Designing a nanobody against a barstar domain protein

The target is a barstar (barnase inhibitor) domain-containing protein from unclassified Olsenella.

Target sequence: MKKVELRESALGGPEELHALLARELGFPTYYGGNLSALADCLEELAAPTRITLEQDGSRRGDGSWFDRARAVIERSGIQNPTLEVVIHA

Starting nanobody, numbered sequentially along the chain: QVQLQESGGGLVQAGGSLRLSCAASEHNDSIILTGWFRQAPGKEREFVAAITRNGRITYYADSVKGRFTISRDNAKRTQYLQMSSLKPEDTAVYYCAAKYSILGYDSPESYDYWGQGTQVTVSS

The predicted pose of the binder on its target:
């Protein structure tokens, strides 16, 4: 099983999130680093994968870049049975 | 219509374990998320954990990370909260809850169905 941990407090922005996921999950070298590309790659994962999201202790549910990425990851976990999503709030 | 019934609460020493169960009275395909909240005397109800109907997405409060595990058995219409490494701070009434969407998974006011609660007491 591949395991990846995304810590909101440790990521400086969406570029770091996309780079981390592409590296750890082996996305293609042409990966575009946007939410549509992320959804496509996550929905095509064939190996058992767990993504754990660690959110900061403060609530920021105002549509921040991390919240938008989380929404994509959650949707992909619903649609791809090889993907497990764990969210620590 | 849907009624939730908690069980498994009790008195346990610090460091101990308990397993809470939440059984639903009937099947409801529209319920997408089920979870647990807890409330200590004089405090607001706080989120503990939640799980989607298909079991693929789990949510945990930071305070229970690594100690509690939520699971479900859809054939029995039951979800479980396995609590380990219990601390006196975990003492509370634990409520099972259910809702139609994952949005607001940690907001008690967004949940549509609630159980009656089960007392968990962790002695030092």
């Amino acid at each position: 099983m591949k395991k990846v941990e995304l810590r909101e407090s440790a990521l400086g922005g969406p570029e770091e999130l996309h780079a981390l996921l592409a590296r750890e999950l082996g996305f293609p070298t042409y990966y575009g680093g946007n939410l549509s590309a992320l959804a496509d790659c996550l929905e095509e994962l064939a190996a058992p994968t767990r993504i754990t999201l660690e959110q900061d202790g403060s609530r920021r549910g105002d549509g921040s870049w991390f919240d938008r990425a989380r929404a994509v990851i959650e949707r992909s976990g619903i649609q791809n049975p090889t993907l497990e999503v764990v969210i620590h709030a | 219509q849907v009624q939730l019934q908690e069980s498994g609460g009790g008195l346990v020493q610090a460091g101990g374990s308990l397993r809470l169960s939440c059984a639903a009275s009937e099947h409801n395909d529209s319920i997408i998320l089920t979870g647990w909240f807890r409330q200590a005397p004089g405090k607001e109800r706080e989120f503990v954990a939640a799980i989607t109907r298909n079991g693929r997405i789990t949510y945990y409060a930071d305070s229970v990370k690594g100690r509690f595990t939520i699971s479900r058995d859809n054939a029995k219409r039951t979800q479980y909260l396995q609590m380990s490494s219990l601390k006196p701070e975990d003492t509370a009434v634990y409520y099972c809850a259910a809702k139609y969407s994952i949005l607001g998974y940690d907001s008690p006011e967004s949940y549509d169905y609630w159980g009656q609660g089960t007392q968990v007491t962790v002695s030092s």

Every structure and every effect on binding described here comes from computation, and none from experiment.

1. What happens when the starting nanobody takes the substitutions R56E/T58I in CDR2? Result: The design ranks worse, and the starting sequence is kept. A positive side chain becomes negative and a small polar one becomes hydrophobic. Neither version can be placed reliably on the target, so contacts offer no explanation, and the effects of the two substitutions cannot be separated.

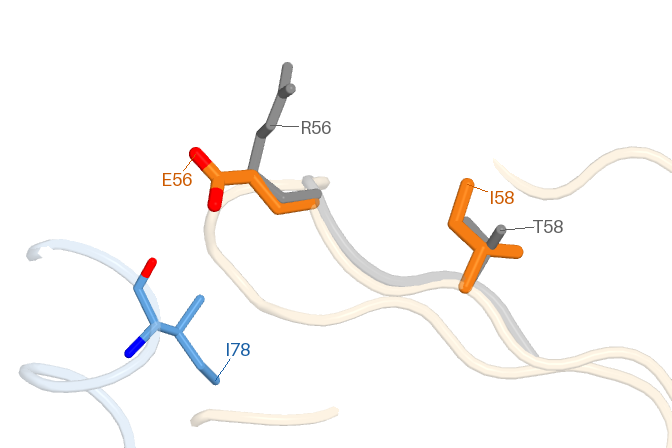
R56E/T58I near target I78, with the old binder laid onto the new pose; old side chains are gray, new ones orange and target residues blue. Here and below, any dashes link polar atoms that lie close in one sampled model; the text counts only contacts that most of the models share.

2. What does D106T, which removes a negative charge from CDR3, do to the binder? Result: Predicted binding is stronger, and this becomes the best design so far. The nanobody now settles into a defined position on the target. Yet its T106 makes no consistent contact there, so the benefit is presumably indirect.

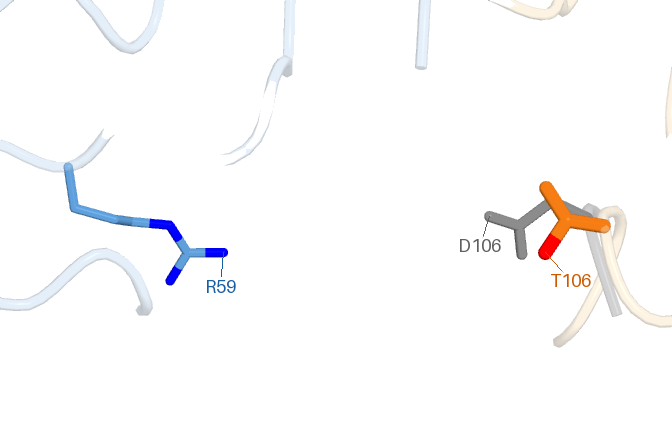
The binder's D106T substitution, shown with R59 of the target.

3. How does an aromatic ring in CDR2, I57F, affect this design? Result: It is a far poorer predicted binder. Binder I57 rests against E74, G77 and I78 of a target helix and V85 of a target strand, whereas with phenylalanine no reliable complex emerges. The ring is probably too bulky for the space where helix and strand meet.

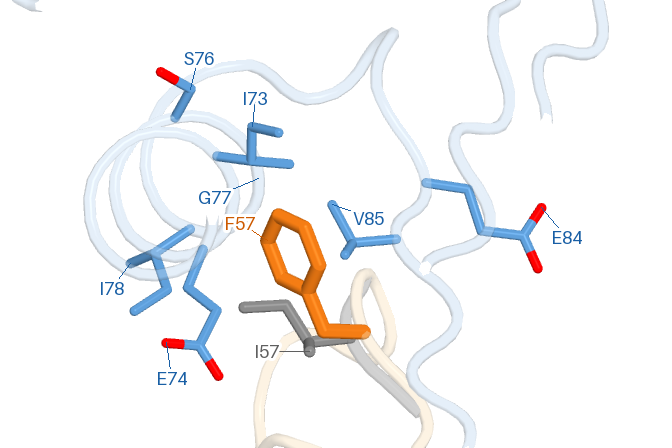
I57F laid onto the earlier design's pose, with target I73, E74, S76, G77, I78, E84 and V85.

4. And if I102E puts a negative charge into CDR3? Result: Computed binding goes down sharply. Binder I102 lies against target E74, and the glutamate version loses its defined placement. A likely reason is that the substitution both removes a hydrophobic surface and brings a carboxylate next to another, which repels it.

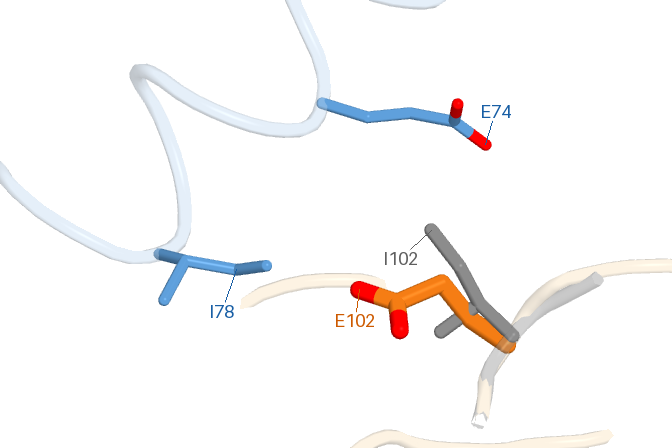
I102E in the binder, with target E74 and I78.

5. Back in CDR2, what comes of the flexible, unbranched side chain of I57M? Result: The design ranks far worse. Isoleucine's contacts with target E74, G77, I78 and V85 give way to an uncertain binding position. Since methionine is also hydrophobic, greasiness alone seems insufficient here, and length or branching probably matters.

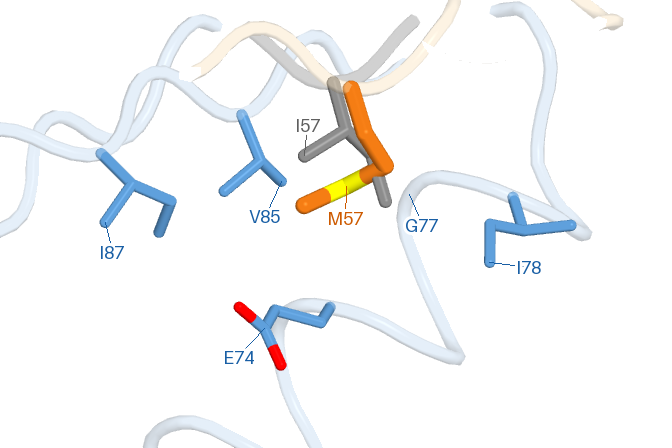
I57M in the binder, with target E74, G77, I78, V85 and I87.

6. What if the same position is shortened by one carbon, with I57V? Result: This is a better predicted binder, and V57 joins T106 in the best design so far. Valine keeps the contacts with target G77, I78 and V85, although in this model it no longer reaches E74. Like isoleucine, it branches at the beta carbon, a shape that favors an extended backbone, and its smaller size may let it sit more comfortably against the helix.

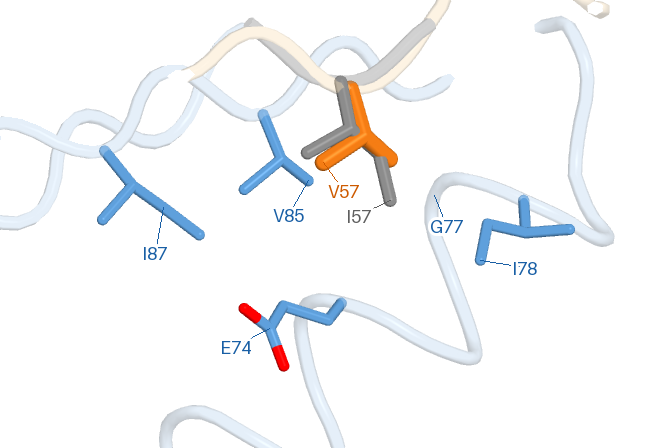
I57V in the binder, with target E74, G77, I78, V85 and I87.

7. How does the binder respond to Y59R/Y105H, replacing a tyrosine in CDR2 and another in CDR3? Result: Predicted binding is much weaker. Binder Y59 hydrogen-bonds to target E74 and lies against E74 and I87. Arginine keeps the I87 contact and forms a salt bridge with E74, but it also comes close to the positive target R70, which may offset that attraction. Binder Y105 only grazes target R70, I87 and A89, and histidine makes no lasting contact, while binder I102 gains one with target I78. Neither substitution can be assigned the loss alone.

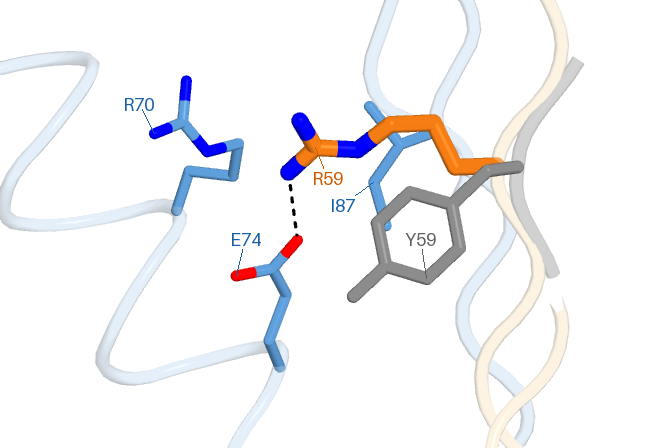
Y59R in the binder, with target R70, E74 and I87.

8. What does a small polar side chain in CDR3, I102S, bring? Result: The design is less likely to bind, by the model. The nanobody shifts on the target. Where isoleucine touches target E74, serine lies against G77, I78 and V85, hydrogen-bonds to the backbone of G77, L83 and V85, and pairs its own backbone with V85. These new bonds do not explain the decline, though they belong to a different arrangement that may fit less well overall.

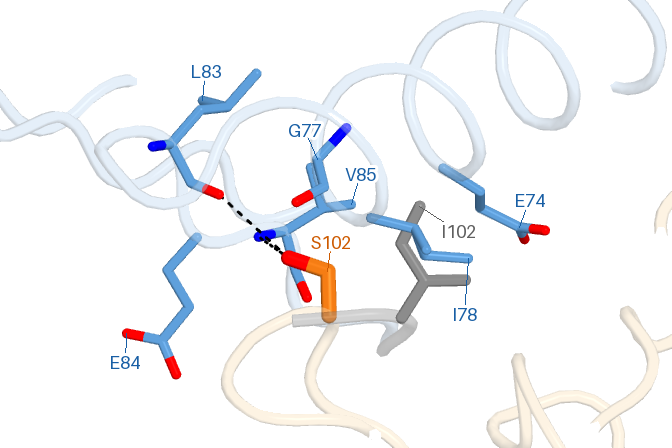
I102S with the old binder laid onto the new pose, showing target E74, G77, I78, L83, E84 and V85.

9. What about I102L, which exchanges isoleucine for its isomer? Result: Computed binding is about unchanged, and I102 stays. Leucine only brushes target E74 and I78, whereas isoleucine sits more firmly on E74. Taken with the glutamate and serine designs, this suggests that hydrophobic character matters more here than exact shape.

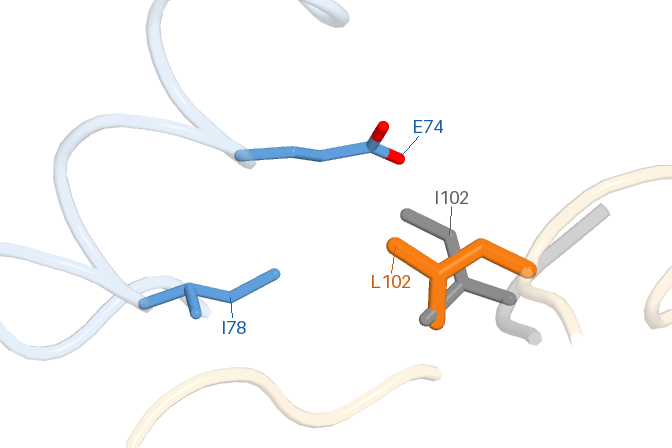
I102L in the binder, with target E74 and I78.

10. How does Y59W, a larger aromatic side chain in CDR2, compare? Result: It ranks far worse. Tryptophan hydrogen-bonds to target E74 and lies against E74 and I87, just as tyrosine does, so the contacts do not account for the drop. Perhaps the larger ring makes the same interactions with less favorable geometry.

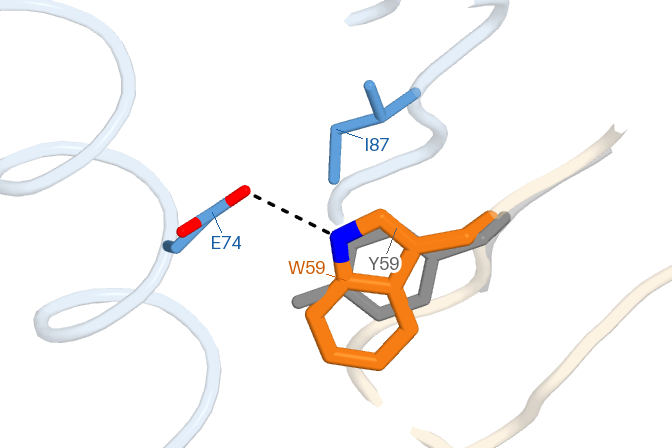
Y59W in the binder, with target E74 and I87.

11. What follows from placing a proline in CDR2 with T58P? Result: The model finds binding much less likely. The backbone of binder T58 hydrogen-bonds to the backbone of target V85 and I87, as neighboring strands do in a sheet, and the proline design has no dependable binding position. Proline lacks an amide hydrogen and restricts the backbone, so it probably breaks this pairing.

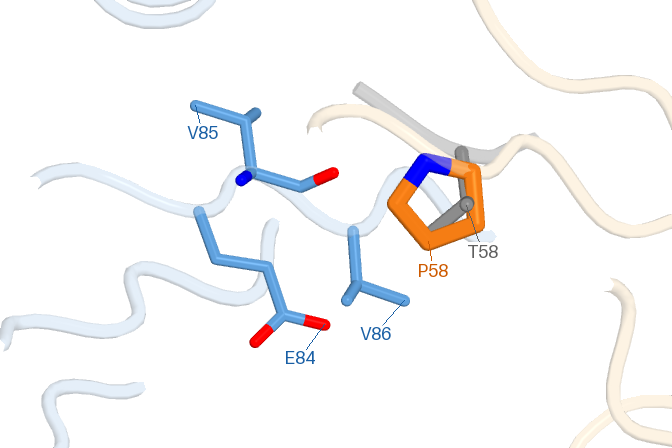
T58P laid onto the earlier design's pose, with target E84, V85 and V86.

12. What is the effect of R56Y, trading a CDR2 charge for a ring? Result: Predicted binding is weaker. Binder R56 hydrogen-bonds to the backbone of target P81 and L83 and rests against P81 and E84. Tyrosine retains the P81 contact and the main-chain pairing with target V85, but loses the side-chain hydrogen bonds and the E84 contact. A flexible, positive side chain seems better suited to reaching these backbone oxygens.

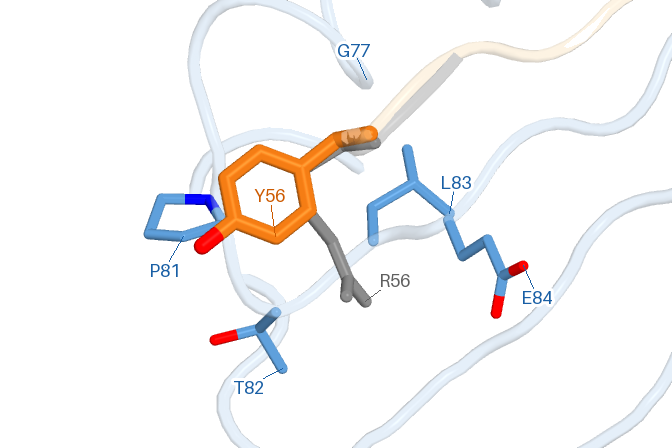
R56Y in the binder, with target G77, P81, T82, L83 and E84.

13. Where does V57Y, a ring with a hydroxyl at the next CDR2 position, leave the design? Result: Computed binding falls steeply. Binder V57 nestles against target G77, I78 and V85, while the tyrosine version cannot be placed with confidence. This agrees with the phenylalanine and methionine designs, and points to a site with room only for a compact side chain.

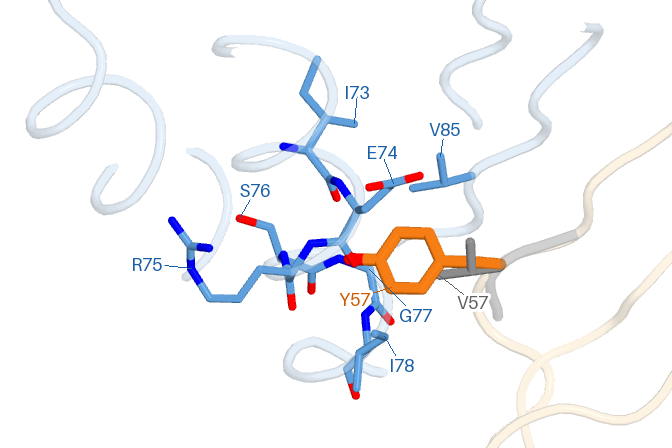
V57Y laid onto the earlier design's pose, with target I73, E74, R75, S76, G77, I78 and V85.

14. What happens when N54I makes a polar CDR2 position hydrophobic? Result: The design is a much poorer predicted binder. Binder N54 hydrogen-bonds to the backbone of target G77 and I78, whereas isoleucine merely skims I78. The asparagine amide probably satisfies exposed carbonyl groups near the end of the helix, which a hydrocarbon side chain cannot do.

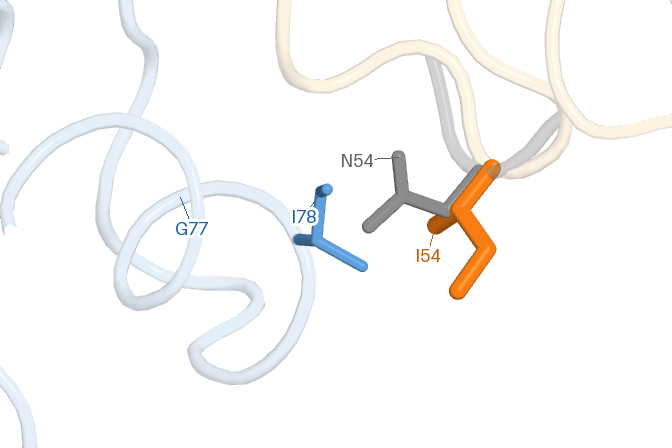
N54I in the binder, with target G77 and I78.

15. How does R56K, exchanging one positive CDR2 side chain for another, turn out? Result: Computed binding goes up, and K56 is carried into the best design so far. Lysine still touches target P81, hydrogen-bonds to its backbone and keeps the main-chain pairing with V85, but gives up arginine's contacts with L83 and E84. The contacts alone therefore do not explain the gain; the slimmer amine tip may simply be easier to accommodate.

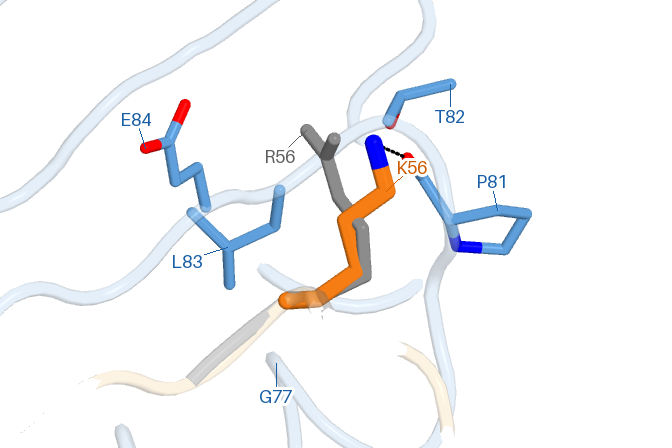
R56K in the binder, with target G77, P81, T82, L83 and E84.

16. What does a longer side chain earlier in CDR2, T52M, do? Result: The design ranks far worse. Binder T52 makes only glancing contact with target I78, yet with methionine the model finds no convincing complex. A light contact need not mean spare room, and methionine may crowd the helix or disturb the shape of CDR2.

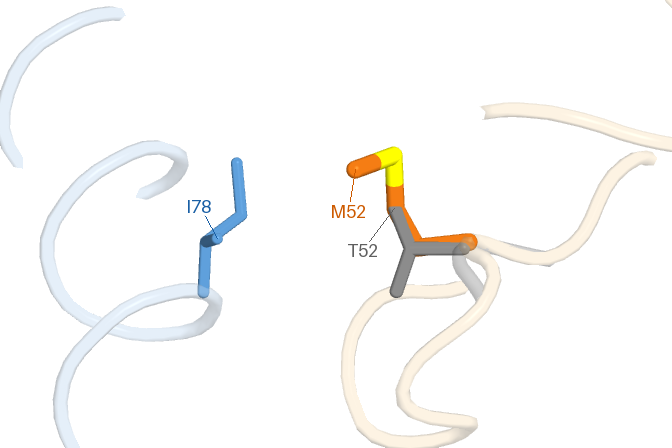
T52M in the binder, with target I78.

17. How does the binder fare with Y59L, an aliphatic side chain in place of the CDR2 tyrosine? Result: Predicted binding is far weaker. Tyrosine lies against target E74 and I87 and hydrogen-bonds to E74, while the leucine design has no settled position. Leucine offers neither the flat ring nor the hydroxyl. Since tryptophan also does poorly, the site appears to favor tyrosine's particular combination of size and polarity.

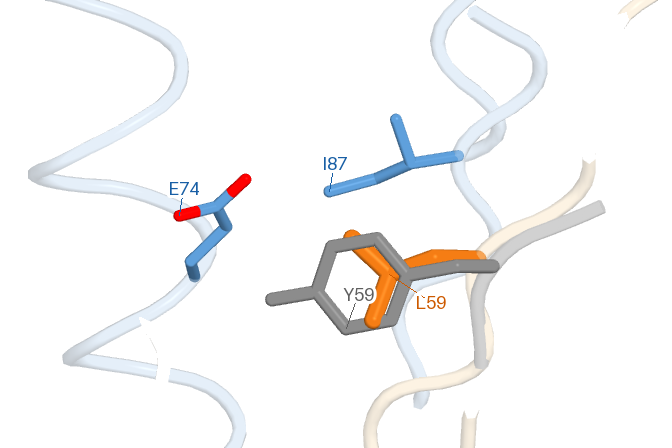
Y59L in the binder, with target E74 and I87.

18. What comes of T58K/L103E, adding a positive charge to CDR2 and a negative one to CDR3? Result: The design is more likely to bind, by the model, and both substitutions are kept. Binder K58 preserves threonine's backbone pairing with target V85 and I87 and adds a salt bridge to E84. Binder position 103 has no persistent target contact as either leucine or glutamate. The salt bridge is a plausible contributor, but neither substitution is tested alone, so the gain belongs to the pair.

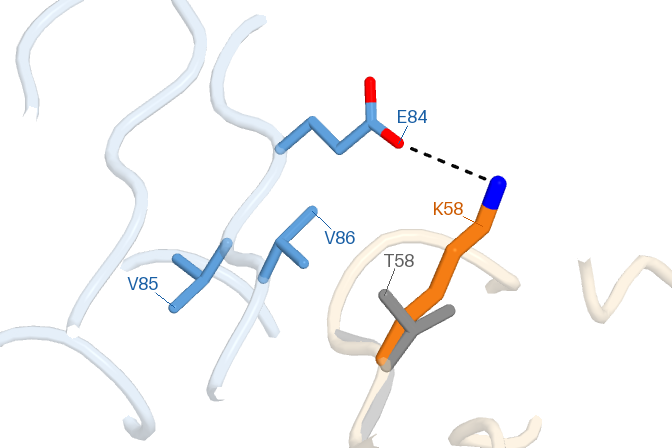
T58K in the binder, with target E84, V85 and V86.

The best design overall carries R56K/I57V/T58K/L103E/D106T. It ranks far better than the starting nanobody, and its interface is predicted with confidence.

Final sequence: QVQLQESGGGLVQAGGSLRLSCAASEHNDSIILTGWFRQAPGKEREFVAAITRNGKVKYYADSVKGRFTISRDNAKRTQYLQMSSLKPEDTAVYYCAAKYSIEGYTSPESYDYWGQGTQVTVSS

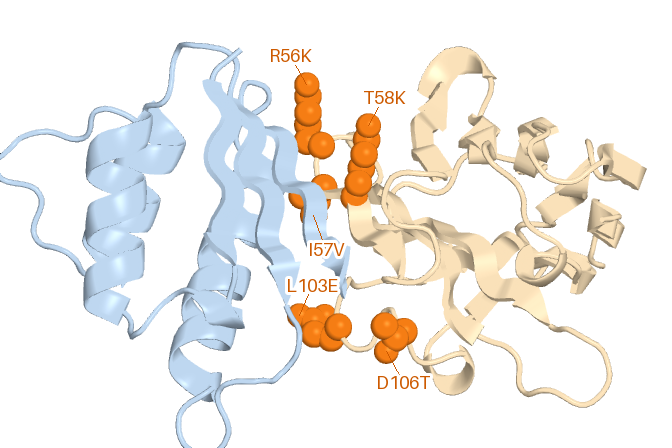
The whole final complex, with the target pale blue, the binder pale orange and the side chains that differ from the start as orange spheres.

What, then, does this target want from a binder? The predictions favor a strand that pairs with the target's C-terminal strand while its side chains reach the neighboring helix. The backbones of binder K56, K58 and framework Y60 hydrogen-bond along target V85, I87 and A89. Binder Y60 also rests on target V86 and H88, and framework K65 touches target H88 and forms a salt bridge with E54, despite lying near the positive R7. Neither framework position is varied, so their preferences remain untested.

In the binder's CDR2, the predictions favor a compact, beta-branched residue at 57, with valine ahead of isoleucine, to fit against target E74, G77, I78 and V85. They favor tyrosine at 59 for target E74 and I87, asparagine at 54 for the helix backbone, and the small threonine at 52 beside target I78. Lysine is preferred at 56, next to target P81. Lysine at 58 complements target E84, though its support comes only together with L103E. In CDR3, the model prefers a hydrophobic isoleucine or leucine at 102, and threonine over aspartate at 106.

The changes to avoid, by these predictions, are long or bulky side chains at binder positions 52 and 57, proline in the pairing strand, loss of the side-chain hydrogen bonds at 54 and 56, replacement of Y59, and a polar residue at 102, above all a negative charge facing target E74.